# Nanobody replacements at a peptidase M10 interface

The target is a peptidase M10 metallopeptidase domain-containing protein from an Acidobacteriota bacterium.

Target sequence: MLTLTLLLAGLAPAPVTLDVPIYLGADLSEDIVASALHETERIFESGGIALRFDLSPNGHSSPPLVTVVVLPRPARFKVYGCSRDRHDHRLGHTQLRARRITLWSEQLMRAVDGDWDRTELPDVDDHVYARALGRVLAHELGHALLGLNGHRDGGLMRSDFSHRSLTARGRRAFRLAEEDLQAIRDTLLDAVAKNKSAALRLLDGA

Starting nanobody, numbered sequentially like the target: QVQLVESGGGLVQVGGSLRLSCVVSGSNFEYYEAGWYRQAPGKRREMVADITSVGVTYYAGSVKGRFTISRDNAKKTSYLQMNNVKPEDTGVYYCRLGVLRNYWGQGTQVTVSS

A model of the two together, with the target as the first chain:
Amino acid sequence: MLTLTLLLAGLAPAPVTLDVPIYLGADLSEDIVASALHETERIFESGGIALRFDLSPNGHSSPPLVTVVVLPRPARFKVYGCSRDRHDHRLGHTQLRARRITLWSEQLMRAVDGDWDRTELPDVDDHVYARALGRVLAHELGHALLGLNGHRDGGLMRSDFSHRSLTARGRRAFRLAEEDLQAIRDTLLDAVAKNKSAALRLLDGA
Amino acid sequence: QVQLVESGGGLVQVGGSLRLSCVVSGSNFEYYEAGWYRQAPGKRREMVADITSVGVTYYAGSVKGRFTISRDNAKKTSYLQMNNVKPEDTGVYYCRLGVLRNYWGQGTQVTVSS
């Protein structure tokens, strides 16, 4: 028992840090961005995964594991032909080969508003918008880190997010399953072993 | 407009302790990363400690085990507790706040005397 207890304590997962560079190509206030990134951090933090969003040049000495780009709208978005029922992935998407997550800030405003048929861009509550943005980012990070093209039956990696789930105060609908958290931790530790040091930092708590 | 005001710097003897404070106004502090950086004469500004919005801490190797960063979101304040200070800890200490870009305080001088 003592030897096994010491081994388990020595194998207890140290928090792992993932650096996530963000390019902000949309007009979002810094408070909205900070609040959104906080929501994303909270979703992963309970699983021993520390996200550190890198909006500064100091820390880009090696290729990142994933990069986030926030843009207002798709370049070829067809407003006249848009269907809300088929576009839950149009809030963001992950290109696994490119190691890039793209988020569509104006599409998210429409999702938060709940009325996709508006001709003008809706004016939405900043706190609600930031919560939704952070949740979509977390979902796309799940795709990137799990290498997952598909979805799960529930939780963070489910295939659809309603207006209600994106805007709700409670975070239950956005939890990662323990097996997915472990797979992500394994992916990050493998990245460290393969000399991807800029993408991963261990916490200096000792 | 974001403003950062450091306090607590001064002269301290080798092996002594000092506590730096940084009061932040003009932002929703609780969502931002906070940190402390320092610059010795003739050197570039370097990271000393950072703390994320969810409380995860990072330290430069040279201060690990001696310095502690903390935050009080209700007071919009970050702290750097400096224990067992060494001559190489001498420099101007800047508090940092950031997510998109870094905001810096004016700096507070820390001088470690033997």
């Amino acid at each position: 028992m003592l030897t096994l207890t010491l081994l388990l304590a020595g194998l207890a997962p140290a928090p792992v840090t993932l650096d996530v560079p963000i390019y902000l190509g949309a007009d979002l206030s810094e408070d909205i961005v900070a609040s959104a990134l906080h929501e994303t951090e909270r979703i992963f933090e309970s699983g021993g995964i520390a996200l550190r969003f890198d909006l500064s040049p100091n820390g880009h000495s090696s290729p990142p594991l994933v990069t986030v780009v926030v843009l207002p709208r798709p370049a070829r978005f067809k407003v006249y032909g848009c269907s809300r029922d088929r576009h839950d992935h149009r809030l963001g998407h992950t290109q696994l080969r490119a190691r890039r997550i793209t988020l569509w800030s104006e599409q998210l405003m429409r999702a938060v508003d709940g009325d996709w048929d508006r001709t003008e861009l809706p004016d939405v509550d900043d706190h609600v918008y930031a919560r939704a943005l952070g949740r979509v980012l977390a979902h796309e990070l799940g795709h990137a880190l799990l290498g997952l093209n598909g979805h799960r039956d529930g939780g963070l990696m489910r295939s659809d997010f309603s207006h209600r789930s994106l805007t709700a105060r409670g975070r239950r609908a956005f939890r990662l399953a323990e097996e997915d958290l472990q797979a992500i931790r394994d992916t990050l530790l493998d990245a460290v072993a393969k000399n991807k040091s800029a993408a991963l930092r261990l916490l200096d708590g000792a | 407009q974001v403003q950062l005001v450091e306090s607590g710097g001064g002269l301290v003897q080798v092996g002594g302790s000092l506590r730096l404070s940084c009061v932040v106004s003009g932002s929703n502090f609780e969502y931002y990363e906070a940190g402390w950086y320092r610059q010795a004469p003739g050197k570039r500004r370097e990271m000393v400690a950072d703390i994320t919005s969810v409380g995860v801490t990072y330290y430069a190797g040279s201060v690990k085990g001696r310095f502690t960063i903390s935050r009080d979101n209700a007071k919009k304040t970050s702290y750097l507790q400096m224990n067992n200070v060494k001559p190489e800890d001498t420099g101007v200490y800047y508090c940092r706040l950031g997510v998109l870009r870094n905001y810096w305080g004016q700096g507070t001088q820390v001088t470690v005397s033997s």

All structures and binding effects here are model predictions, and experiments could show otherwise.

## CDR loops along the target helix

Trial 1 makes Y31F+V56F+Y59N in the binder. Tyr31 in CDR1 lies against target Ala34, Ser35 and His38; in CDR2, Val56 touches target Ala50 and Tyr59 has no lasting contact. The variant is predicted to outperform the starting design and becomes the current lead. Phe31 keeps the same partners, Asn59 stays uninvolved, and Phe56 also reaches target Pro15, Glu45 and Ile49. That broader coverage may explain the gain, though no replacement is isolated.

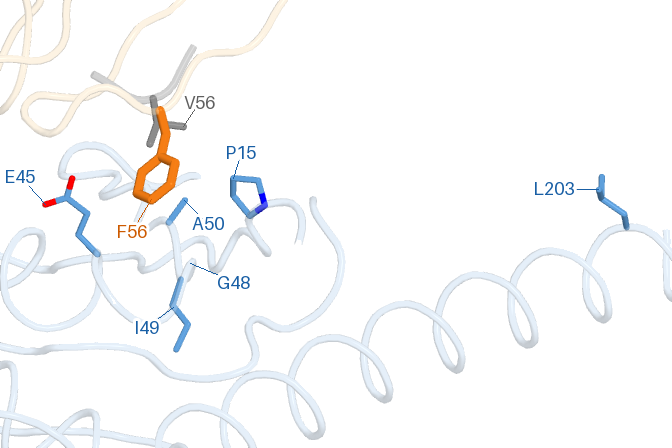
V56F near target Pro15, Glu45, Ile49 and Ala50, with the old side chain gray, the new one orange and target residues blue. The close-ups each come from a single predicted structure, whose polar contacts are dashed; the discussion ignores those that don't recur across predictions.

Trial 2, S53D, changes a CDR2 serine that hydrogen-bonds to target His38 and Glu41. In terms of binding, it presumably leaves the binder far inferior to the current lead. No reliable complex emerges. Aspartate likely fails by putting a negative charge beside Glu41 and removing a hydrogen-bond donor.

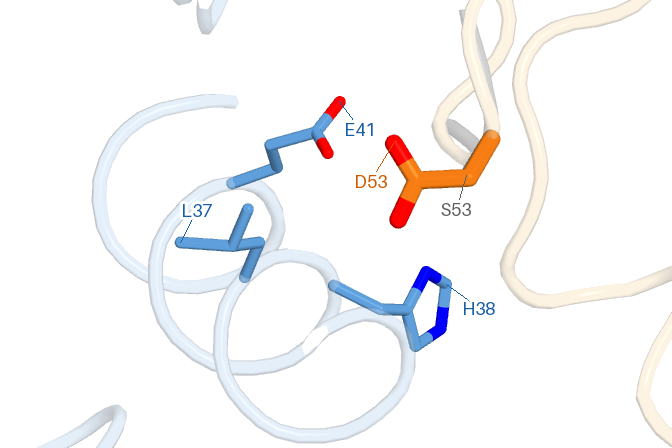
S53D laid onto the earlier pose, near target Leu37, His38 and Glu41.

Trial 3 is E30D+T52D+L100R. Binder Glu30 grazes target His38, and Thr52 grazes target Glu41, Leu51 and Arg52. Leu100 in CDR3 rests against target Glu30 and Leu55, with a backbone hydrogen bond to the former. Predicted affinity falls sharply, and the placement becomes uncertain. Charge near Glu41 or in the leucine's partly nonpolar site could be responsible.

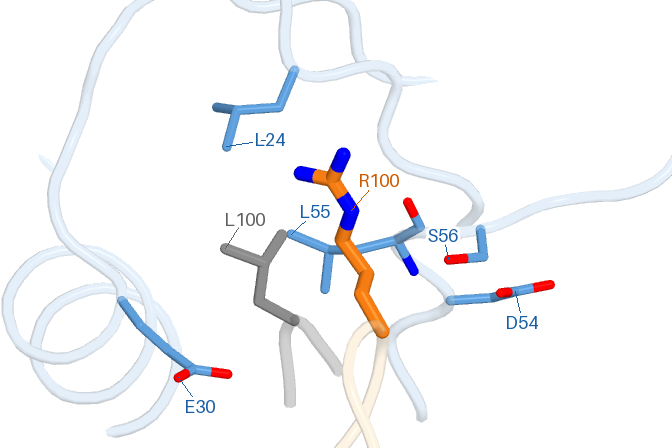
L100R laid onto the earlier pose, near target Leu24, Glu30 and Leu55.

Trial 4 combines N28D+Y58F+L100M. Binder Asn28 hydrogen-bonds to target Asp31, Tyr58 hydrogen-bonds to target Thr17 and lies against Arg52, and Leu100 sits as before. The set is predicted to benefit binding and becomes the current lead. Asp28 has no steady partner, and Phe58 keeps the ring contacts without the hydrogen bond. Met100 gives up target Leu55 but reaches Leu24 and Val33. Flexible methionine may fit this hydrophobic patch better, although the credit cannot be divided.

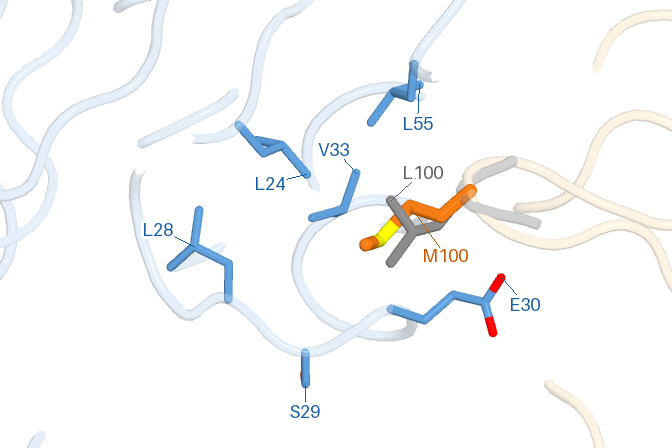
L100M among target Leu24, Glu30, Val33 and Leu55.

## Around target Glu41 and Arg52

Trial 5, V99R, replaces a CDR3 valine touching target Glu30 and Ala34. It is predicted to outperform the current lead and takes its place. Arg99 runs along target Ala34 and Leu37 and forms a salt bridge with Glu41. Its long aliphatic stem and charged tip seem to suit both surfaces, outweighing binder Glu33's new proximity to the like-charged Glu41.

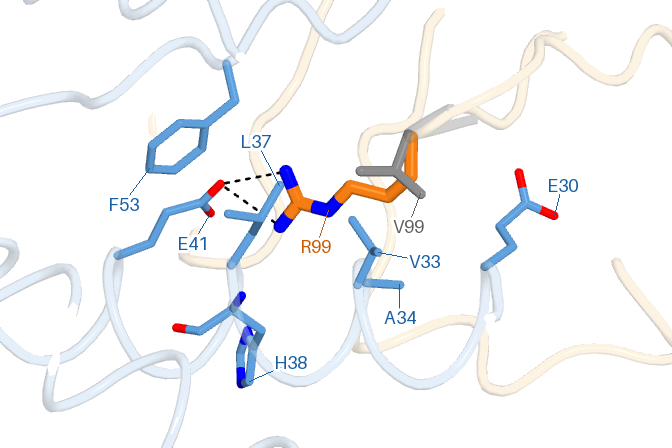
V99R near target Ala34, Leu37 and Glu41.

Trial 6, D50S, changes the CDR2 aspartate that forms a salt bridge with target Arg52. The binder is expected to be far inferior to the current lead. Short, neutral Ser50 only brushes Arg52. Binder Glu33 and Arg96 no longer sit near like charges on the target, but this apparently cannot repay the lost bridge.

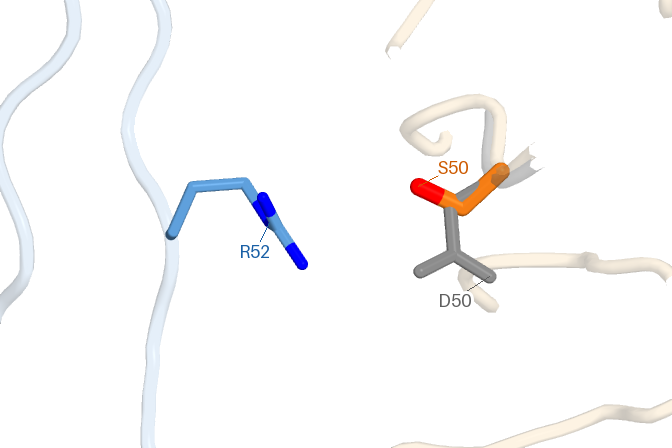
D50S beside target Arg52.

Trial 7 is S53E+F56Y+R99Y. Binder Ser53 and Arg99 both engage target Glu41, while Phe56 covers target Pro15, Glu45, Gly48, Ile49 and Ala50. Computed affinity drops steeply, with no dependable binding geometry. Glu41 would lose its positive partner and gain an acidic neighbor, a plausible cause that echoes S53D.

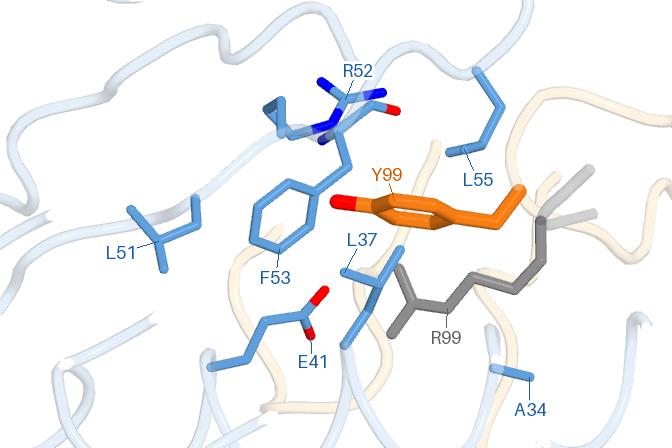
R99Y laid onto the earlier pose, near target Ala34, Leu37 and Glu41.

## Aromatic contacts in CDR1 and CDR2

Trial 8 makes F31D+F56M+F58Y. Binder Phe31 lies along target Ala34, Ser35 and His38, Phe56 covers the Pro15 and Ala50 patch, and Phe58 meets target Thr17 and Arg52. The set is predicted to be highly detrimental to binding, and the model settles on no clear arrangement. Tyr58 served in earlier leads, so losing the rings at 31 and 56 is the likelier cause.

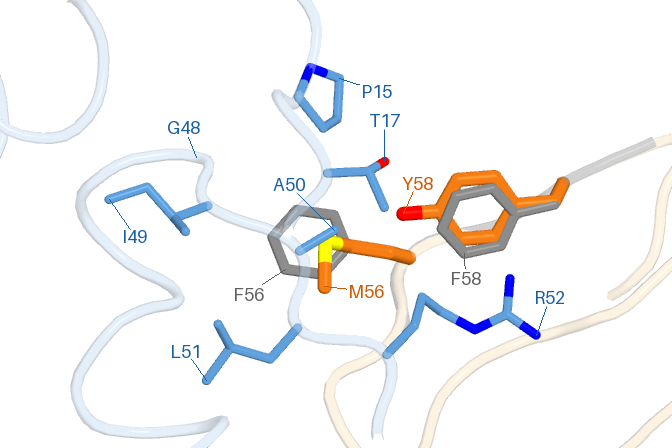
F56M+F58Y laid onto the earlier pose, near target Pro15, Thr17, Ala50 and Arg52.

Trial 9, T52L+F56Y+F58Y, changes the same two CDR2 rings and the threonine that skims target Glu41, Leu51 and Arg52. It is predicted to underperform the current lead by a wide margin. Leu52 presses against target Arg52, Tyr58 regains the Thr17 hydrogen bond, and Tyr56 bonds to the backbone of target Glu45. However, Tyr56 loses Gly48 and Ile49, and binder Ser53 no longer lies against target His38. The added bulk may shift CDR2, costing more than the hydrogen bonds return.

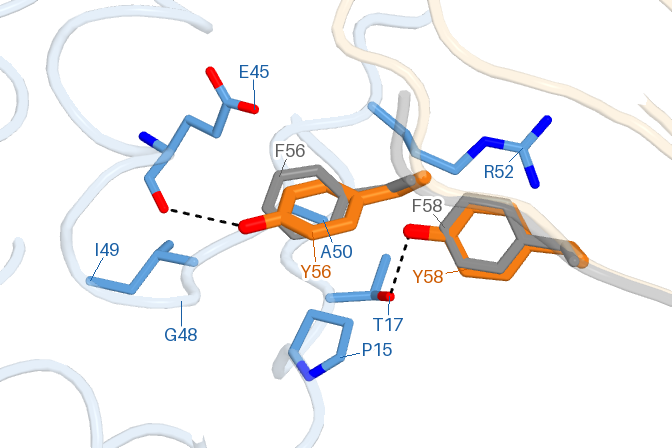
F56Y+F58Y near target Pro15, Thr17, Glu45, Ala50 and Arg52.

Trial 10, Y32H, alters a CDR1 tyrosine that rests on target Glu30 and Ala34 and hydrogen-bonds to Asp31. Binding is presumably inferior to that of the current lead. His32 keeps only a faint contact with Ala34, probably because it is too short to cover the helix and reach Asp31.

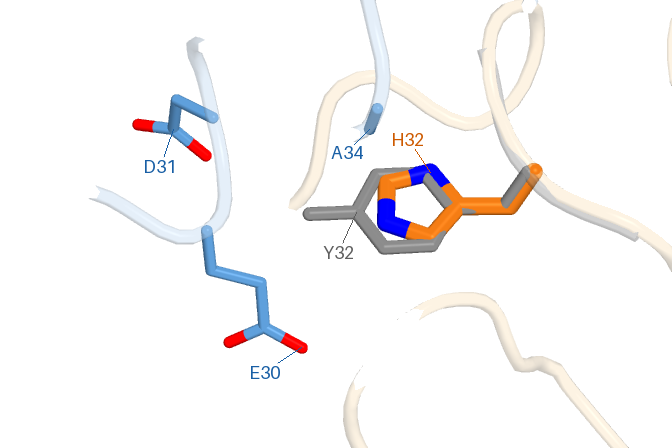
Y32H near target Glu30, Asp31 and Ala34.

Trial 11, F58D, removes the ring lying against target Thr17 and Arg52. Modelled affinity falls greatly. Asp58 hardly reaches Arg52, and although binder Thr52 moves against that arginine, binder Glu33 loses its salt bridge to it. An opposite charge seems a poor substitute for a ring that may hold the arginine in position.

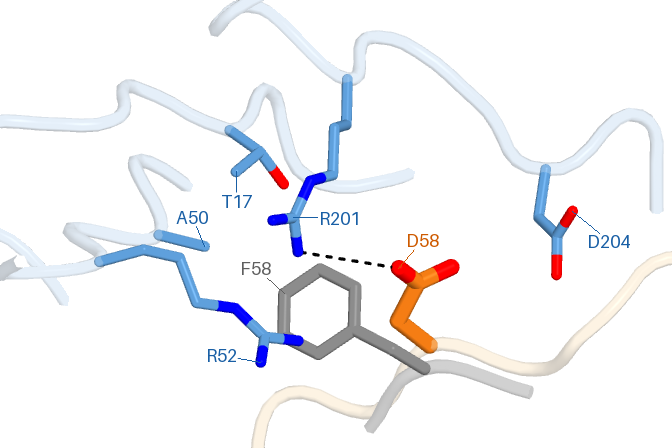
F58D near target Thr17, Ala50 and Arg52.

## CDR3 and the flanking contacts

Trial 12 is F56R+R99F+M100L. Binder Phe56 covers the Pro15 patch, Arg99 pairs with target Glu41, and Met100 touches target Leu24, Glu30 and Val33. The predicted effect on binding is severely detrimental, and no trustworthy complex forms. Leu100 was tolerated earlier, so suspicion falls on the lost salt bridge and the charge placed on a largely nonpolar patch.

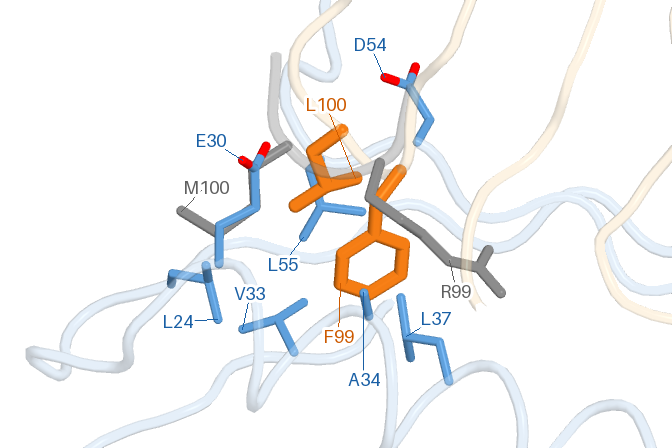
R99F+M100L laid onto the earlier pose, near target Leu24, Glu30, Val33, Ala34 and Leu37.

Trial 13 makes D50E+R99S+Y103F. Binder Asp50 and Arg99 bridge to target Arg52 and Glu41 respectively, and Tyr103 in CDR3 leans on and hydrogen-bonds to target Glu30. The variant is predicted to fall far behind the current lead, with its position unresolved. Ser99 cannot form a salt bridge, Phe103 lacks the hydroxyl, and Glu50 may be too long; any of these could contribute.

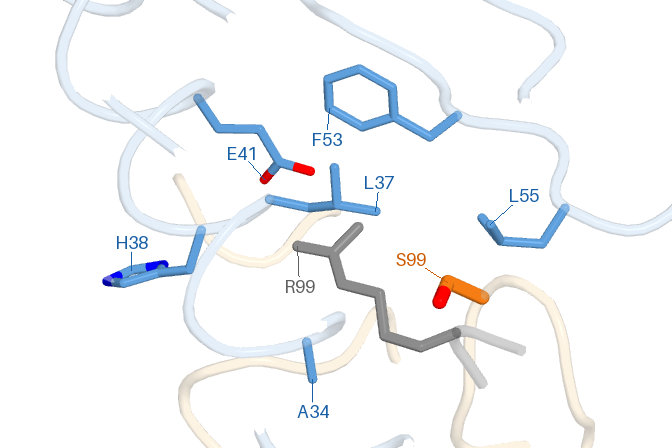
R99S laid onto the earlier pose, near target Ala34, Leu37 and Glu41.

Trial 14, F56T, replaces only the ring spanning target Pro15, Glu45, Gly48, Ile49 and Ala50. The binder is expected to be inferior to the current lead. Thr56 touches just Ala50, as the original valine did, which suggests that this patch rewards a large side chain.

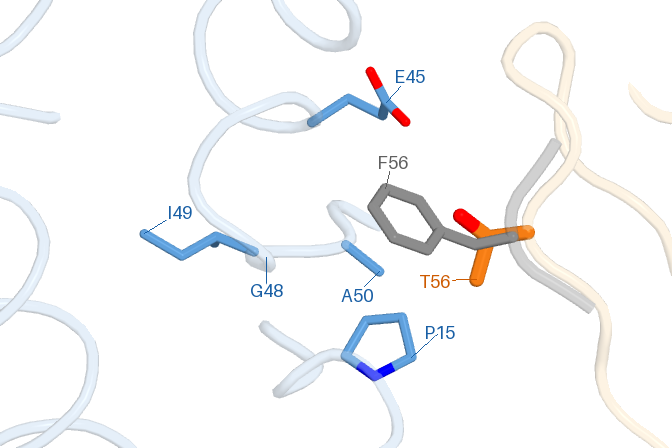
F56T near target Pro15, Glu45, Gly48, Ile49 and Ala50.

Trial 15 is E30D+F31L+Y103G. Binder Glu30 brushes target His38, Phe31 lies along the same helix, and Tyr103 engages target Glu30. Predicted affinity plunges, and the binder has no convincing placement. Removing both rings probably strips support from the helix, though E30D cannot be excluded.

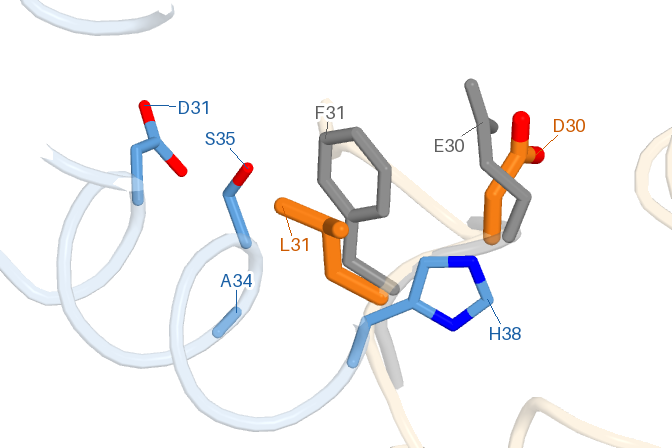
E30D+F31L laid onto the earlier pose, near target Asp31, Ala34, Ser35 and His38.

Trial 16 makes R99K+R101M+Y103F, all in CDR3. Arg99 pairs with target Glu41, while the Arg101 backbone and Tyr103 hydrogen-bond to target Glu30. The set is computed to be strongly detrimental to binding. Lys99 retains arginine's contacts, and Met101 keeps the backbone bond while settling against Glu30, but Phe103 scarcely touches it. Losing the hydroxyl and a positive charge near this glutamate may matter, yet the contacts only partly explain so large a drop.

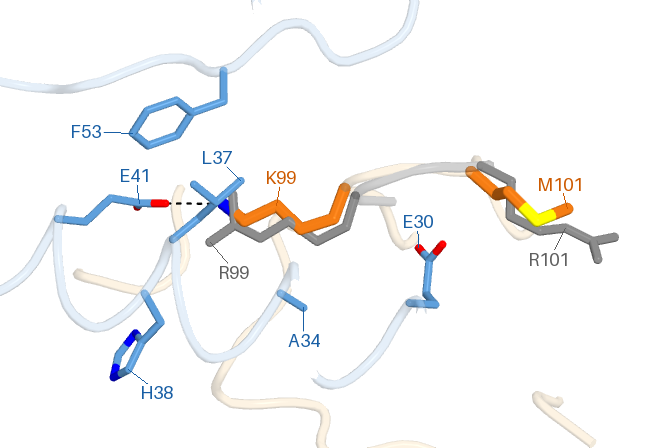
R99K+R101M near target Glu30, Ala34, Leu37 and Glu41.

Trial 17, F31T+Y32F+E33Q, is confined to CDR1. Phe31 and Tyr32 line the target helix, Tyr32 bonding to target Asp31, and Glu33 bridges to target Arg52 while lying near Glu41. The variant is predicted to underperform the current lead badly. Thr31 keeps the same partners, but Phe32 loses the hydrogen bond and Gln33 only grazes target Arg52 and Phe53. The missing polar interactions are the likely cost.

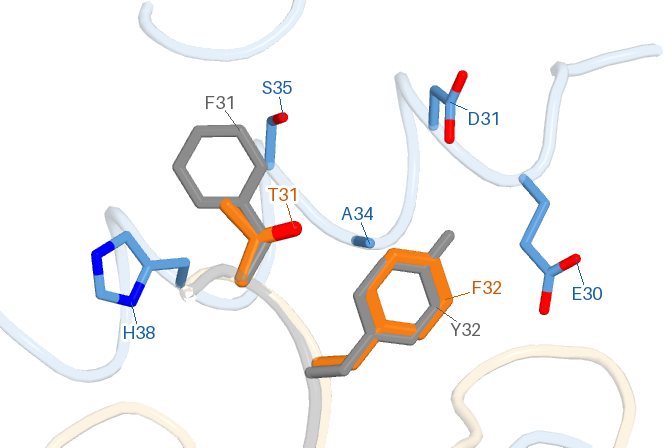
F31T+Y32F near target Glu30, Asp31, Ala34, Ser35 and His38.

## The interface as a whole

The best design comes from trial 5 and carries N28D+Y31F+V56F+Y58F+Y59N+V99R+L100M. Its interface is modelled with confidence, and it is predicted to bind far better than the starting nanobody.

Final sequence: QVQLVESGGGLVQVGGSLRLSCVVSGSDFEFYEAGWYRQAPGKRREMVADITSVGFTFNAGSVKGRFTISRDNAKKTSYLQMNNVKPEDTGVYYCRLGRMRNYWGQGTQVTVSS

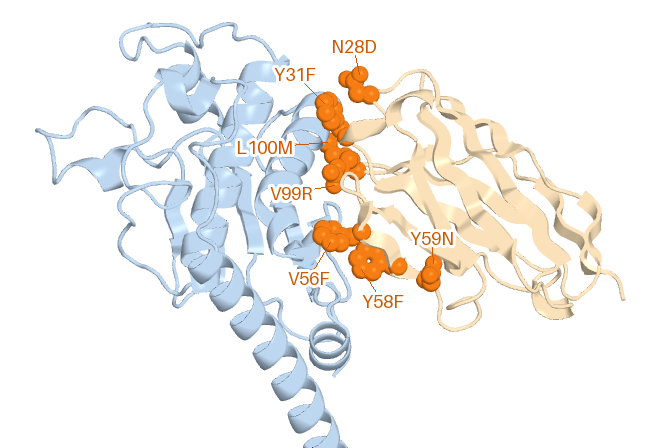
The final complex, with the target pale blue, the binder pale orange and side chains that differ from the start as orange spheres.

The predictions favor a binder that complements the target's charges. Target Arg52 is best met by Asp50 and Glu33, with an aromatic ring at binder position 58. Target Glu41 suits a small hydrogen-bond donor at 53 and arginine at 99. Target Asp31 and Glu30 take hydrogen bonds from Tyr32 and Tyr103, with the CDR3 backbone also engaging Glu30.

The predictions also favor nonpolar coverage: Phe56 over target Pro15, Ile49 and Ala50, Phe31 along the helix, and Met100 by target Leu24 and Val33. Support is firmest at binder positions 32, 50, 53, 56, 58 and 99, each tested alone. The predictions argue against acids at 53 or 58, smaller side chains at 32 or 56, and removing the charge at 50. Less certainly, they disfavor extra bulk in CDR2 and the loss of hydroxyls facing the target's acidic helix.